# Substitutions in a nanobody directed at a DUF2513 domain-containing protein

The target is a DUF2513 domain-containing protein from Chloroflexota.

Target sequence: MKRYMALILEILRFTERQCGDEHMIQPPEIDGYTPRQVHYHVGLCGEAGYLHVQASSKRGEFFIQSLTWQGHEELDKHRNGARS

Starting nanobody, numbered sequentially along the chain: EVQLQASGGGFVQPGGSLRLSCAASGYTSGIARMGWFRQAPGKEREFVSAINMRDGSRTYYADSVKGRFTISRDNSKNTVYLQMNSLRAEDTATYYCAPSLISSLDFSAKWYDYWGQGTQVTVSS

Predicted starting complex, target first:
Amino acid sequence: MKRYMALILEILRFTERQCGDEHMIQPPEIDGYTPRQVHYHVGLCGEAGYLHVQASSKRGEFFIQSLTWQGHEELDKHRNGARS
Amino acid sequence: EVQLQASGGGFVQPGGSLRLSCAASGYTSGIARMGWFRQAPGKEREFVSAINMRDGSRTYYADSVKGRFTISRDNSKNTVYLQMNSLRAEDTATYYCAPSLISSLDFSAKWYDYWGQGTQVTVSS
Repeated sequence: MKRYMALILEILRFTERQCGDEHMIQPPEIDGYTPRQVHYHVGLCGEAGYLHVQASSKRGEFFIQSLTWQGHEELDKHRNGARS
Repeated sequence: EVQLQASGGGFVQPGGSLRLSCAASGYTSGIARMGWFRQAPGKEREFVSAINMRDGSRTYYADSVKGRFTISRDNSKNTVYLQMNSLRAEDTATYYCAPSLISSLDFSAKWYDYWGQGTQVTVSS
């Protein structure tokens, strides 16, 4: 399965907006990617240290718990570089 | 901050056409999706259309406008258009465009952080 950095970033952005009141967030459906691709990339975010994730009882599926410090740093790179 | 300015509204008879434009300014490189919403007085803001900014062939429409409205973007990705054909009185509303950094298949307004000034569309005989 190919890694798409655009999908990584959308997952992190989604988490930042959802993460504040809830832990155990269902990964989003993201336009242009299959549910398998989204869950694969959630797993990659966990491996990269960008997210705290929880494996579900269903194989290859995850829940999102929160951004890590490194996850915030990765988002900031793309936020700051886009200023003006 | 991305700023979006909608324009192209006006007065038109039923069955007529209008083309709305949405111009982006400021930071635009993080926009995953552009959406059109509309709001009539006394009603909630409702989803009209969306276009994926990574793949402009991925377009979405509210059931009430399918077959009549077409969303598109230019190659510069600075401007998004909404071609509105076969207009009806119920299409009368203020139309807003809004950016989203998230292209989730939830088209609700909660995923949009900034709303520009809208453009008025009035359809009456």

Every structure described here, and every gain, loss or lack of change in binding, is computed rather than measured.

## R58Y/L105E

The starting nanobody serves as the first template, the best design so far. Its CDR2 residue Arg58 forms a salt bridge with target Asp31 and packs against Asp31 and Gly32. Leu105, in CDR3, touches Asp31 and makes a backbone-to-backbone hydrogen bond with target Glu29.

With R58Y/L105E, the nanobody is predicted to be a far looser binder than the template. No reliable pose emerges. Removing a positive charge and adding a negative one beside an acidic loop is a plausible cause.

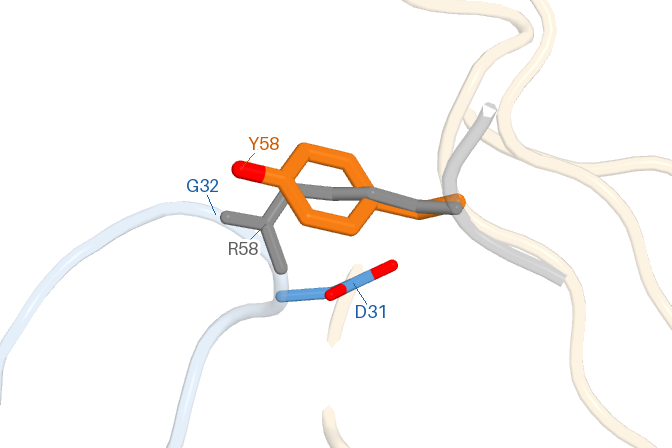
R58Y, laid onto the template's pose, beside target Asp31 and Gly32, with the old side chain gray, the new one orange and target residues blue. Here and below, any dashes link polar atoms that lie close in one sampled model; a bond that most other predictions lack is treated as absent in the text.

## S29W/I102F

Binder Ser29, in CDR1, has no stable target contact, while Ile102, in CDR3, rests on target Arg13 and Arg17.

Owing to S29W/I102F, the modelled complex weakens greatly. The nanobody cannot be placed with confidence. Both substitutions add bulk, but this design cannot show which is responsible.

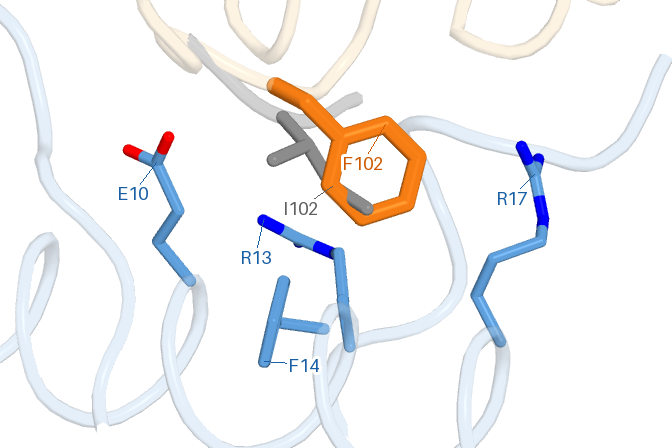
I102F with target Glu10, Arg13, Phe14 and Arg17.

## Y27L/L105S

Binder Tyr27, in CDR1, only grazes target Ala82 and Arg83. Leu105 lies along target Glu29 and Asp31.

The Y27L/L105S variant is predicted to bind far less tightly than the template. Its pose is uncertain. Serine can still form the backbone bond at position 105, so lost side-chain packing there may contribute, although Y27L cannot be excluded.

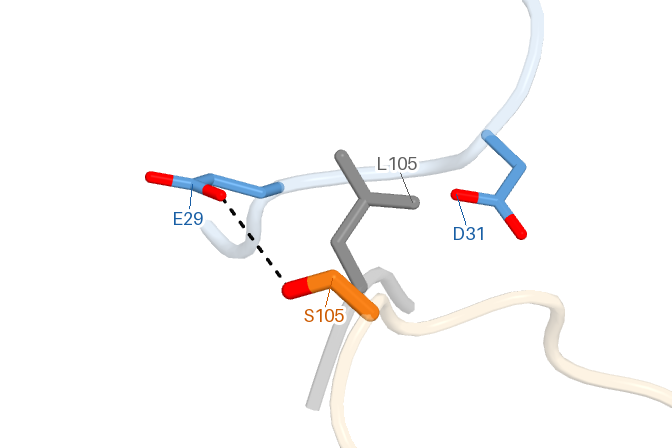
L105S beside target Glu29 and Asp31.

## R58Y/S104T

Binder Arg58 pairs with target Asp31, and Ser104, in CDR3, lightly brushes target Glu29 and Ile30.

R58Y/S104T gives a looser predicted binder than the template. Again there is no dependable pose. Tyrosine cannot form a salt bridge with Asp31, a likely cost in both designs containing R58Y, though neither tests it alone.

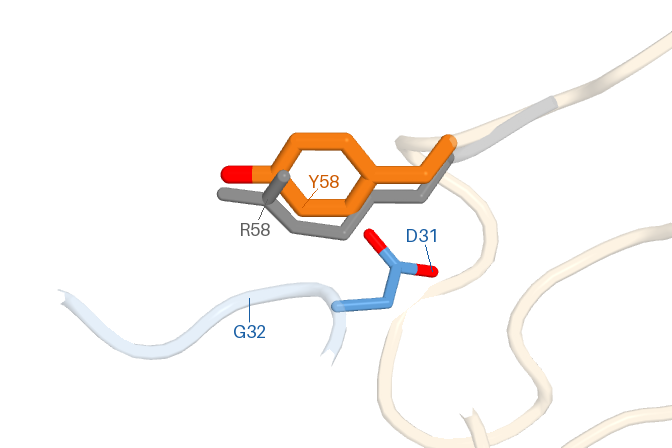
R58Y beside target Asp31 and Gly32.

## S29R/S103R

Binder Ser29 lacks a steady partner. Ser103, in CDR3, hydrogen-bonds to target Glu10 through both side chain and backbone, and its backbone also bonds to that of target Asp31.

With S29R/S103R, the computed complex weakens sharply. No binding arrangement is well supported. Arginine may be too large for the site of Ser103 despite the acidic surroundings, and Arg29 could be repelled by target Arg13.

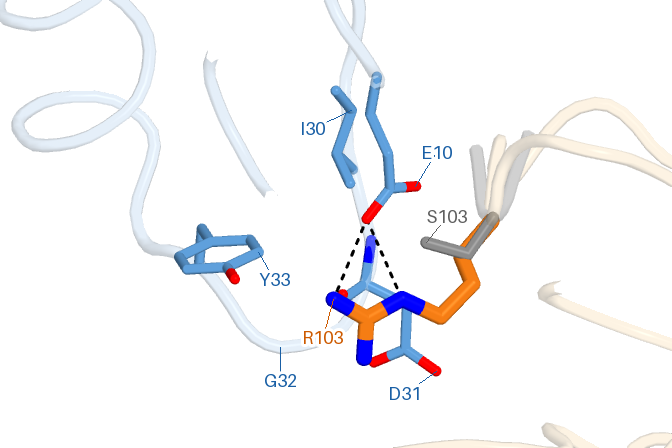
S103R among target Glu10, Ile30, Asp31, Gly32 and Tyr33.

## S29D/S104G

Neither binder residue makes much contact: Ser29 has no consistent partner, and Ser104 just reaches target Glu29 and Ile30.

The S29D/S104G variant is expected to bind much less tightly than the template. The model finds no convincing pose, and the former contacts do not explain the loss. Glycine might make CDR3 too flexible between two residues that form backbone bonds to the target.

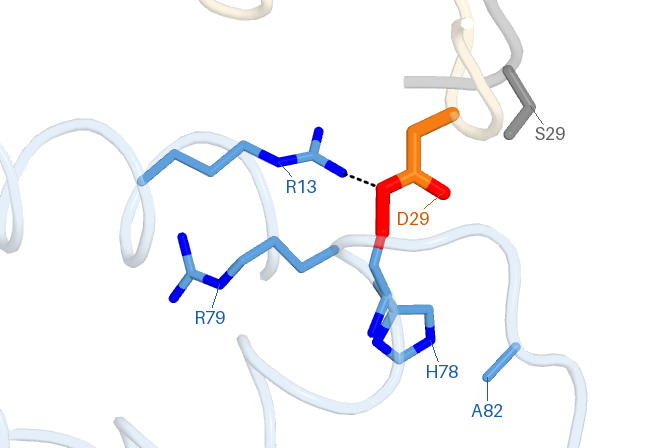
S29D near target Arg13, His78, Arg79 and Ala82.

## S104I

This design changes only binder Ser104, with its marginal contact to target Glu29 and Ile30.

S104I yields a tighter predicted binder and becomes the template. Ile104 packs against target Phe14 and Pro28. The branched hydrocarbon side chain probably covers a nonpolar patch that serine is too small and polar to use.

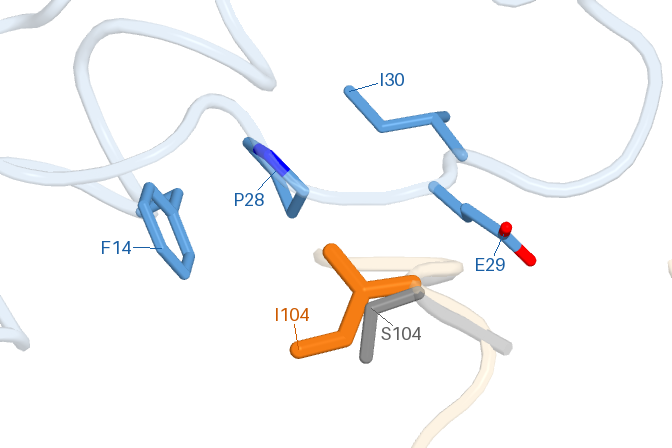
S104I with target Phe14, Pro28, Glu29 and Ile30.

## R58K/D113N

Both binder residues form salt bridges, Arg58 with target Asp31 and Asp113, in CDR3, with target Arg17.

Owing to R58K/D113N, the modelled complex weakens greatly. Its geometry is unresolved. Lysine keeps the charge but lacks arginine's flat, multidentate end, while asparagine gives up the charge that complements Arg17. Either change could contribute.

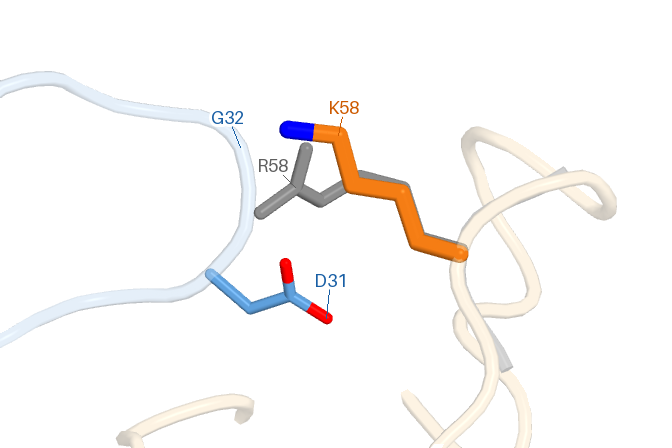
R58K beside target Asp31 and Gly32.

## Y27F/S29D

In the current template, binder Tyr27 packs against target Asn80. Ser29 now hydrogen-bonds to the backbone of target His78 and, through its own backbone, to Asn80.

The Y27F/S29D variant is predicted to bind more tightly and becomes the template. Phe27 retains the Asn80 contact. Asp29 forms a salt bridge with target Arg13, and both packs against and hydrogen-bonds to His78. The new charge pair is a likely source of the gain, although it is not isolated. The result also suggests that the earlier S29D/S104G loss reflects the glycine or the different template.

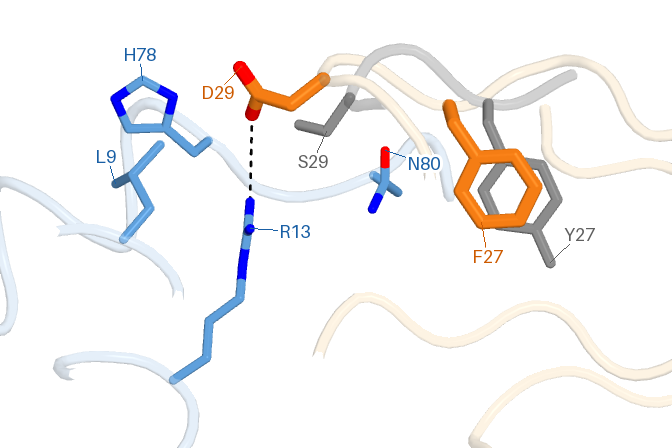
Y27F/S29D with target Leu9, Arg13, His78 and Asn80.

## W111S

Binder Trp111, in CDR3, lies against target Phe14 and Arg17.

W111S produces a far looser predicted binder than the template. No credible pose remains. This single substitution shows how much the model depends on Trp111, probably because its broad ring covers a phenyl ring and an arginine side chain in a way serine cannot.

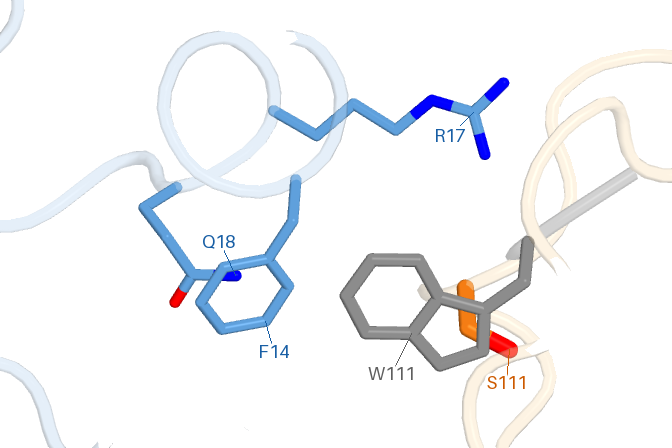
W111S with target Phe14, Arg17 and Gln18.

## G26Y/Y114G

Binder Gly26, in CDR1, skims target Asn80 and Gly81, and Tyr114, in CDR3, also has a faint contact with Asn80.

With G26Y/Y114G, the computed complex weakens. Neither new residue holds a target contact. Binder Phe27 also loses its packing on Asn80, and Thr28 its hydrogen bonds to target Arg79 and Asn80. One or both of the original residues may help position CDR1.

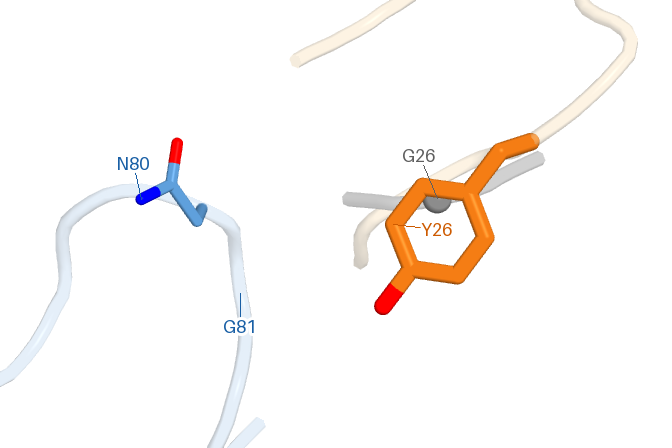
G26Y near target Asn80 and Gly81.

## T28G/L101F

Binder Thr28, in CDR1, hydrogen-bonds to the backbone of target Arg79 and, through its own backbone, to Asn80. Leu101, in CDR3, packs against target Arg13.

The T28G/L101F variant is predicted to bind less tightly than the template. Phe101 keeps Arg13 and reaches target Ala82, as does binder Val2, but Gly28 has no lasting contact. Binder Phe27 leaves Asn80, and Asp29 loses its salt bridge to Arg13 and hydrogen bond to His78. Added flexibility or the larger ring may displace CDR1, outweighing the new packing.

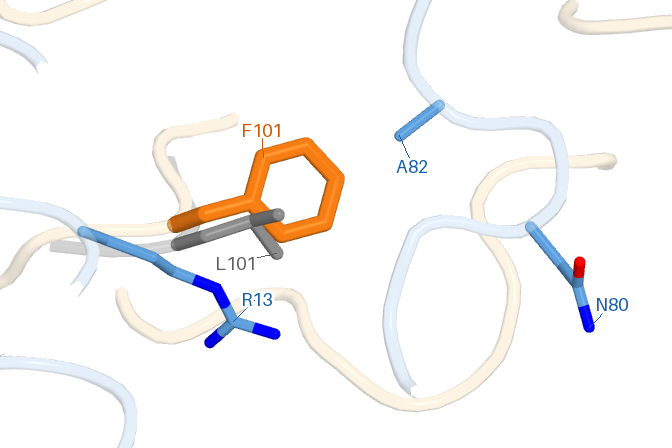
L101F with target Arg13, Asn80 and Ala82.

## D29T/D113S

Binder Asp29 pairs with target Arg13 and contacts His78, while Asp113 pairs with target Arg17.

D29T/D113S gives a looser predicted binder than the template. Thr29 hydrogen-bonds to the His78 backbone and, through its own backbone, to target Asn80. Ser113 hydrogen-bonds to Arg17. These neutral interactions apparently do not compensate for the lost salt bridges.

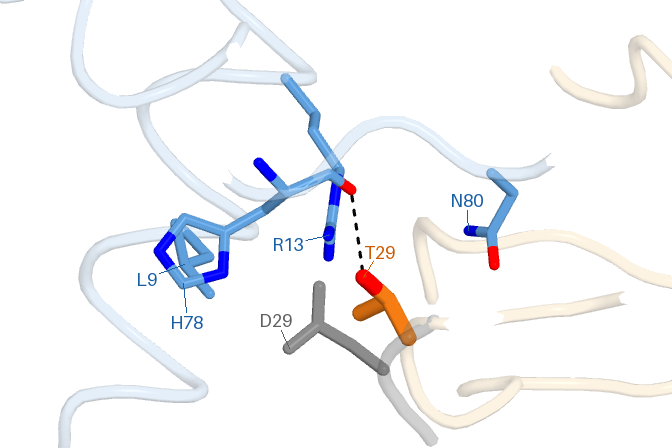
D29T with target Leu9, Arg13, His78 and Asn80.

## F27L/D29Y

Binder Phe27 rests on target Asn80, and Asp29 engages target Arg13 and His78.

Owing to F27L/D29Y, the modelled complex weakens. Leu27 still touches Asn80. Tyr29 packs along target His78, Arg79 and Asn80, and hydrogen-bonds to the Lys77 backbone and, through its own backbone, to Asn80. However, the Arg13 salt bridge disappears, as does the bond from binder Thr28 to Arg79. Charge pairing may matter more here than broader contact.

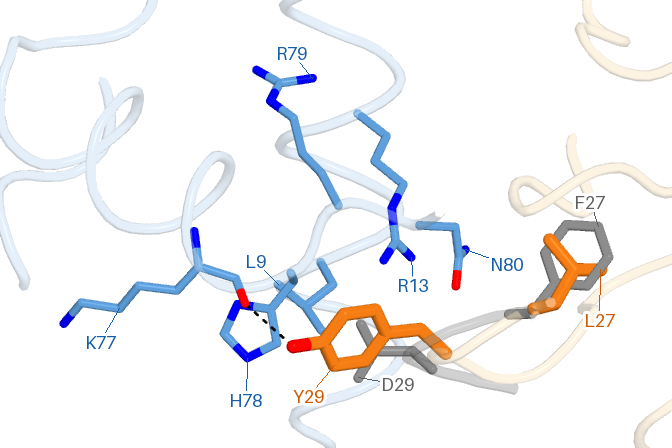
F27L/D29Y with target Leu9, Arg13, Lys77, His78, Arg79 and Asn80.

## I102F

In this template, binder Ile102 packs only against target Arg13.

The I102F variant is predicted to bind more tightly and becomes the template. Phe102 spans target Arg13, Phe14 and Arg17, and binder Thr28 gains a hydrogen bond to target Asn80. A flat aromatic ring likely suits this helical face of arginine and phenylalanine side chains. The earlier S29W/I102F loss therefore points to Trp29 or to the different template.

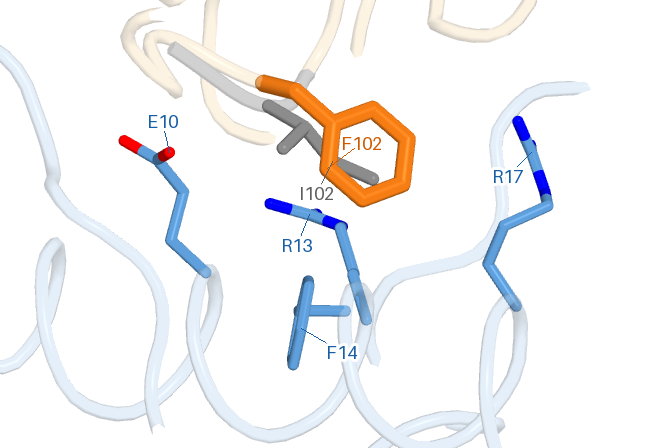
I102F with target Glu10, Arg13, Phe14 and Arg17.

## F102G/Y114E

Binder Phe102 covers target Arg13, Phe14 and Arg17, whereas Tyr114 hardly reaches target Asn80.

With F102G/Y114E, the nanobody is predicted to be a far looser binder than the template. It has no trustworthy pose. Glycine removes all side-chain packing at position 102, which probably accounts for much of the loss, though Glu114 may also contribute.

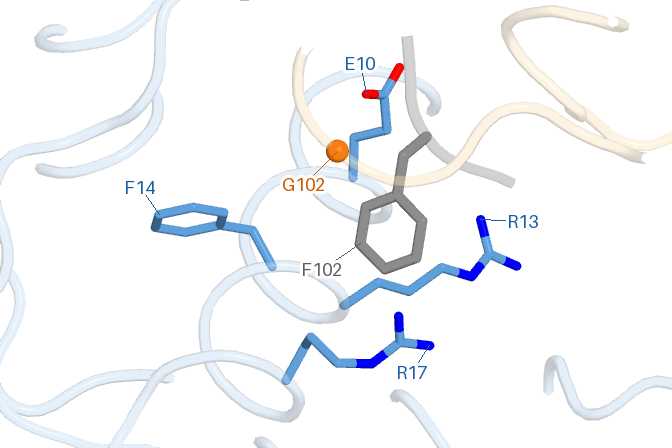
F102G, laid onto the template's pose, with target Glu10, Arg13, Phe14 and Arg17.

## T28L/I104V

Binder Thr28 hydrogen-bonds to target Asn80 and the Arg79 backbone. Ile104 packs against target Phe14 and Pro28.

Owing to T28L/I104V, the computed complex strengthens, and this design becomes the template. Leu28 keeps the backbone bond to Asn80 and exchanges the side-chain hydrogen bonds for packing on target His78. Val104 retains Phe14 and Pro28. The gain could come from the new nonpolar contact, a better fit of valine, or both.

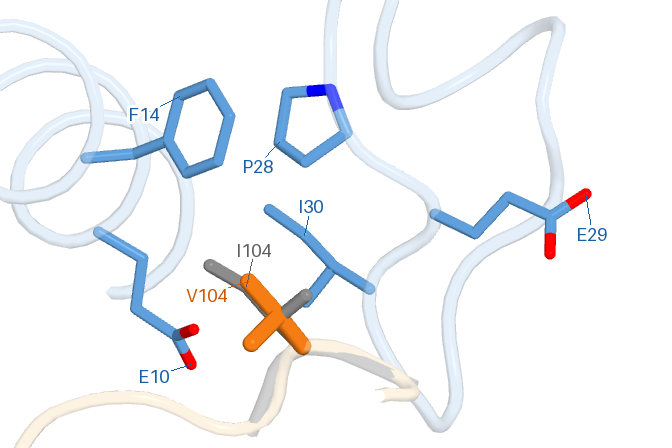
I104V with target Glu10, Phe14, Pro28, Glu29 and Ile30.

## L105K/A109E

Binder Leu105 packs against target Glu29 and Asp31 and bonds backbone to backbone with Glu29. Ala109, in CDR3, has no regular target contact.

The L105K/A109E variant is predicted to bind about as tightly as the template, which is retained. Lys105 preserves the backbone bond and Asp31 packing but forms no salt bridge, and Glu109 finds no steady partner. Lysine's long aliphatic portion probably stands in for leucine.

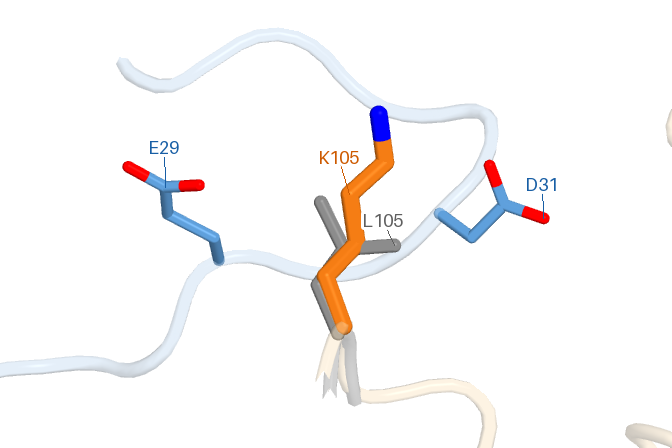
L105K beside target Glu29 and Asp31.

## Y114W

Binder Tyr114 makes only glancing contact with target Asn80.

Y114W gives a binder predicted to be about as tight as the template, which is again retained. Trp114 packs against target Asn80 and Arg83, while binder Arg54 loses its packing on target Tyr33. These changes may offset each other, or the added contact near the target's C-terminus may be worth little.

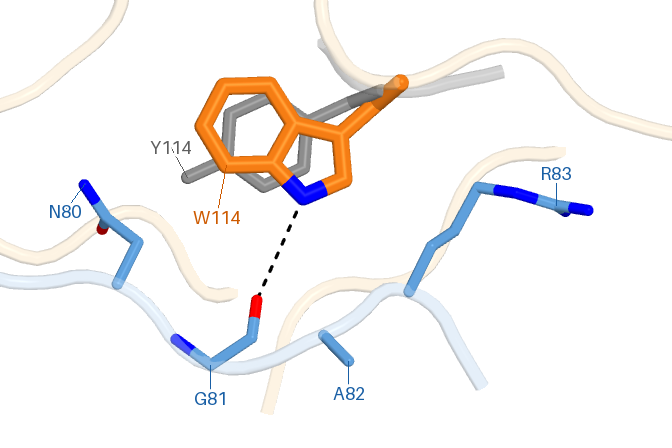
Y114W near target Asn80, Gly81, Ala82 and Arg83.

## The final design

The best design carries Y27F/T28L/S29D/I102F/S104V relative to the start. It has a confidently modelled interface and is predicted to bind far more tightly than the starting nanobody.

Final sequence: EVQLQASGGGFVQPGGSLRLSCAASGFLDGIARMGWFRQAPGKEREFVSAINMRDGSRTYYADSVKGRFTISRDNSKNTVYLQMNSLRAEDTATYYCAPSLFSVLDFSAKWYDYWGQGTQVTVSS

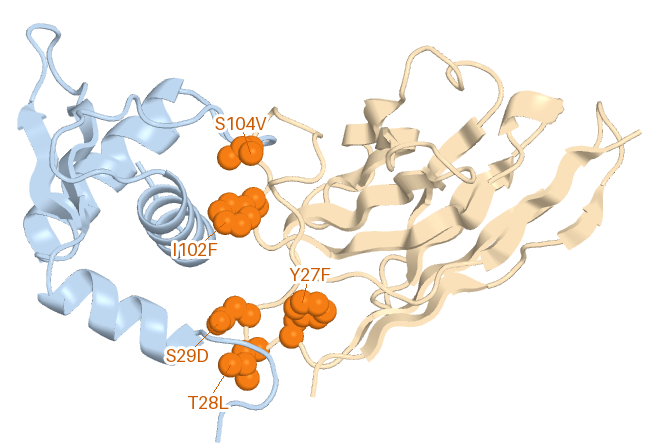
The final complex, with the target pale blue, the binder pale orange and side chains that differ from the start shown as orange spheres.

## What the predictions favor against this target

On the target helix bearing Arg13, Phe14 and Arg17, the predictions favor aromatic packing flanked by acidic residues. Binder Phe102 and Trp111 cover this face, with Leu101 against Arg13, while Asp29 and Asp113 pair with Arg13 and Arg17, respectively. A branched nonpolar residue at binder position 104, isoleucine or valine, suits target Phe14 and Pro28.

The target's acidic region appears to need hydrogen-bond donors and positive charge. Binder Asn52, Arg58 and Tyr60 converge on Asp31, Arg54 and the small Ser103 engage Glu10, and the backbones of residues 103 and 105 bond to the target loop. Binder positions 52, 54 and 60 are never varied, so their roles rest on modelled contacts alone. Position 105 accommodates leucine or lysine. Near target His78 and Asn80, the favored CDR1 has Phe27 and Leu28 beside Asp29.

The predictions argue against shrinking binder Trp111, replacing Arg58, neutralizing Asp29 or Asp113, putting a bulky residue at 103, or introducing glycine at 28, 102, 104 or 114. Apart from W111S, these cautions derive from paired substitutions, so the individual contributions remain uncertain.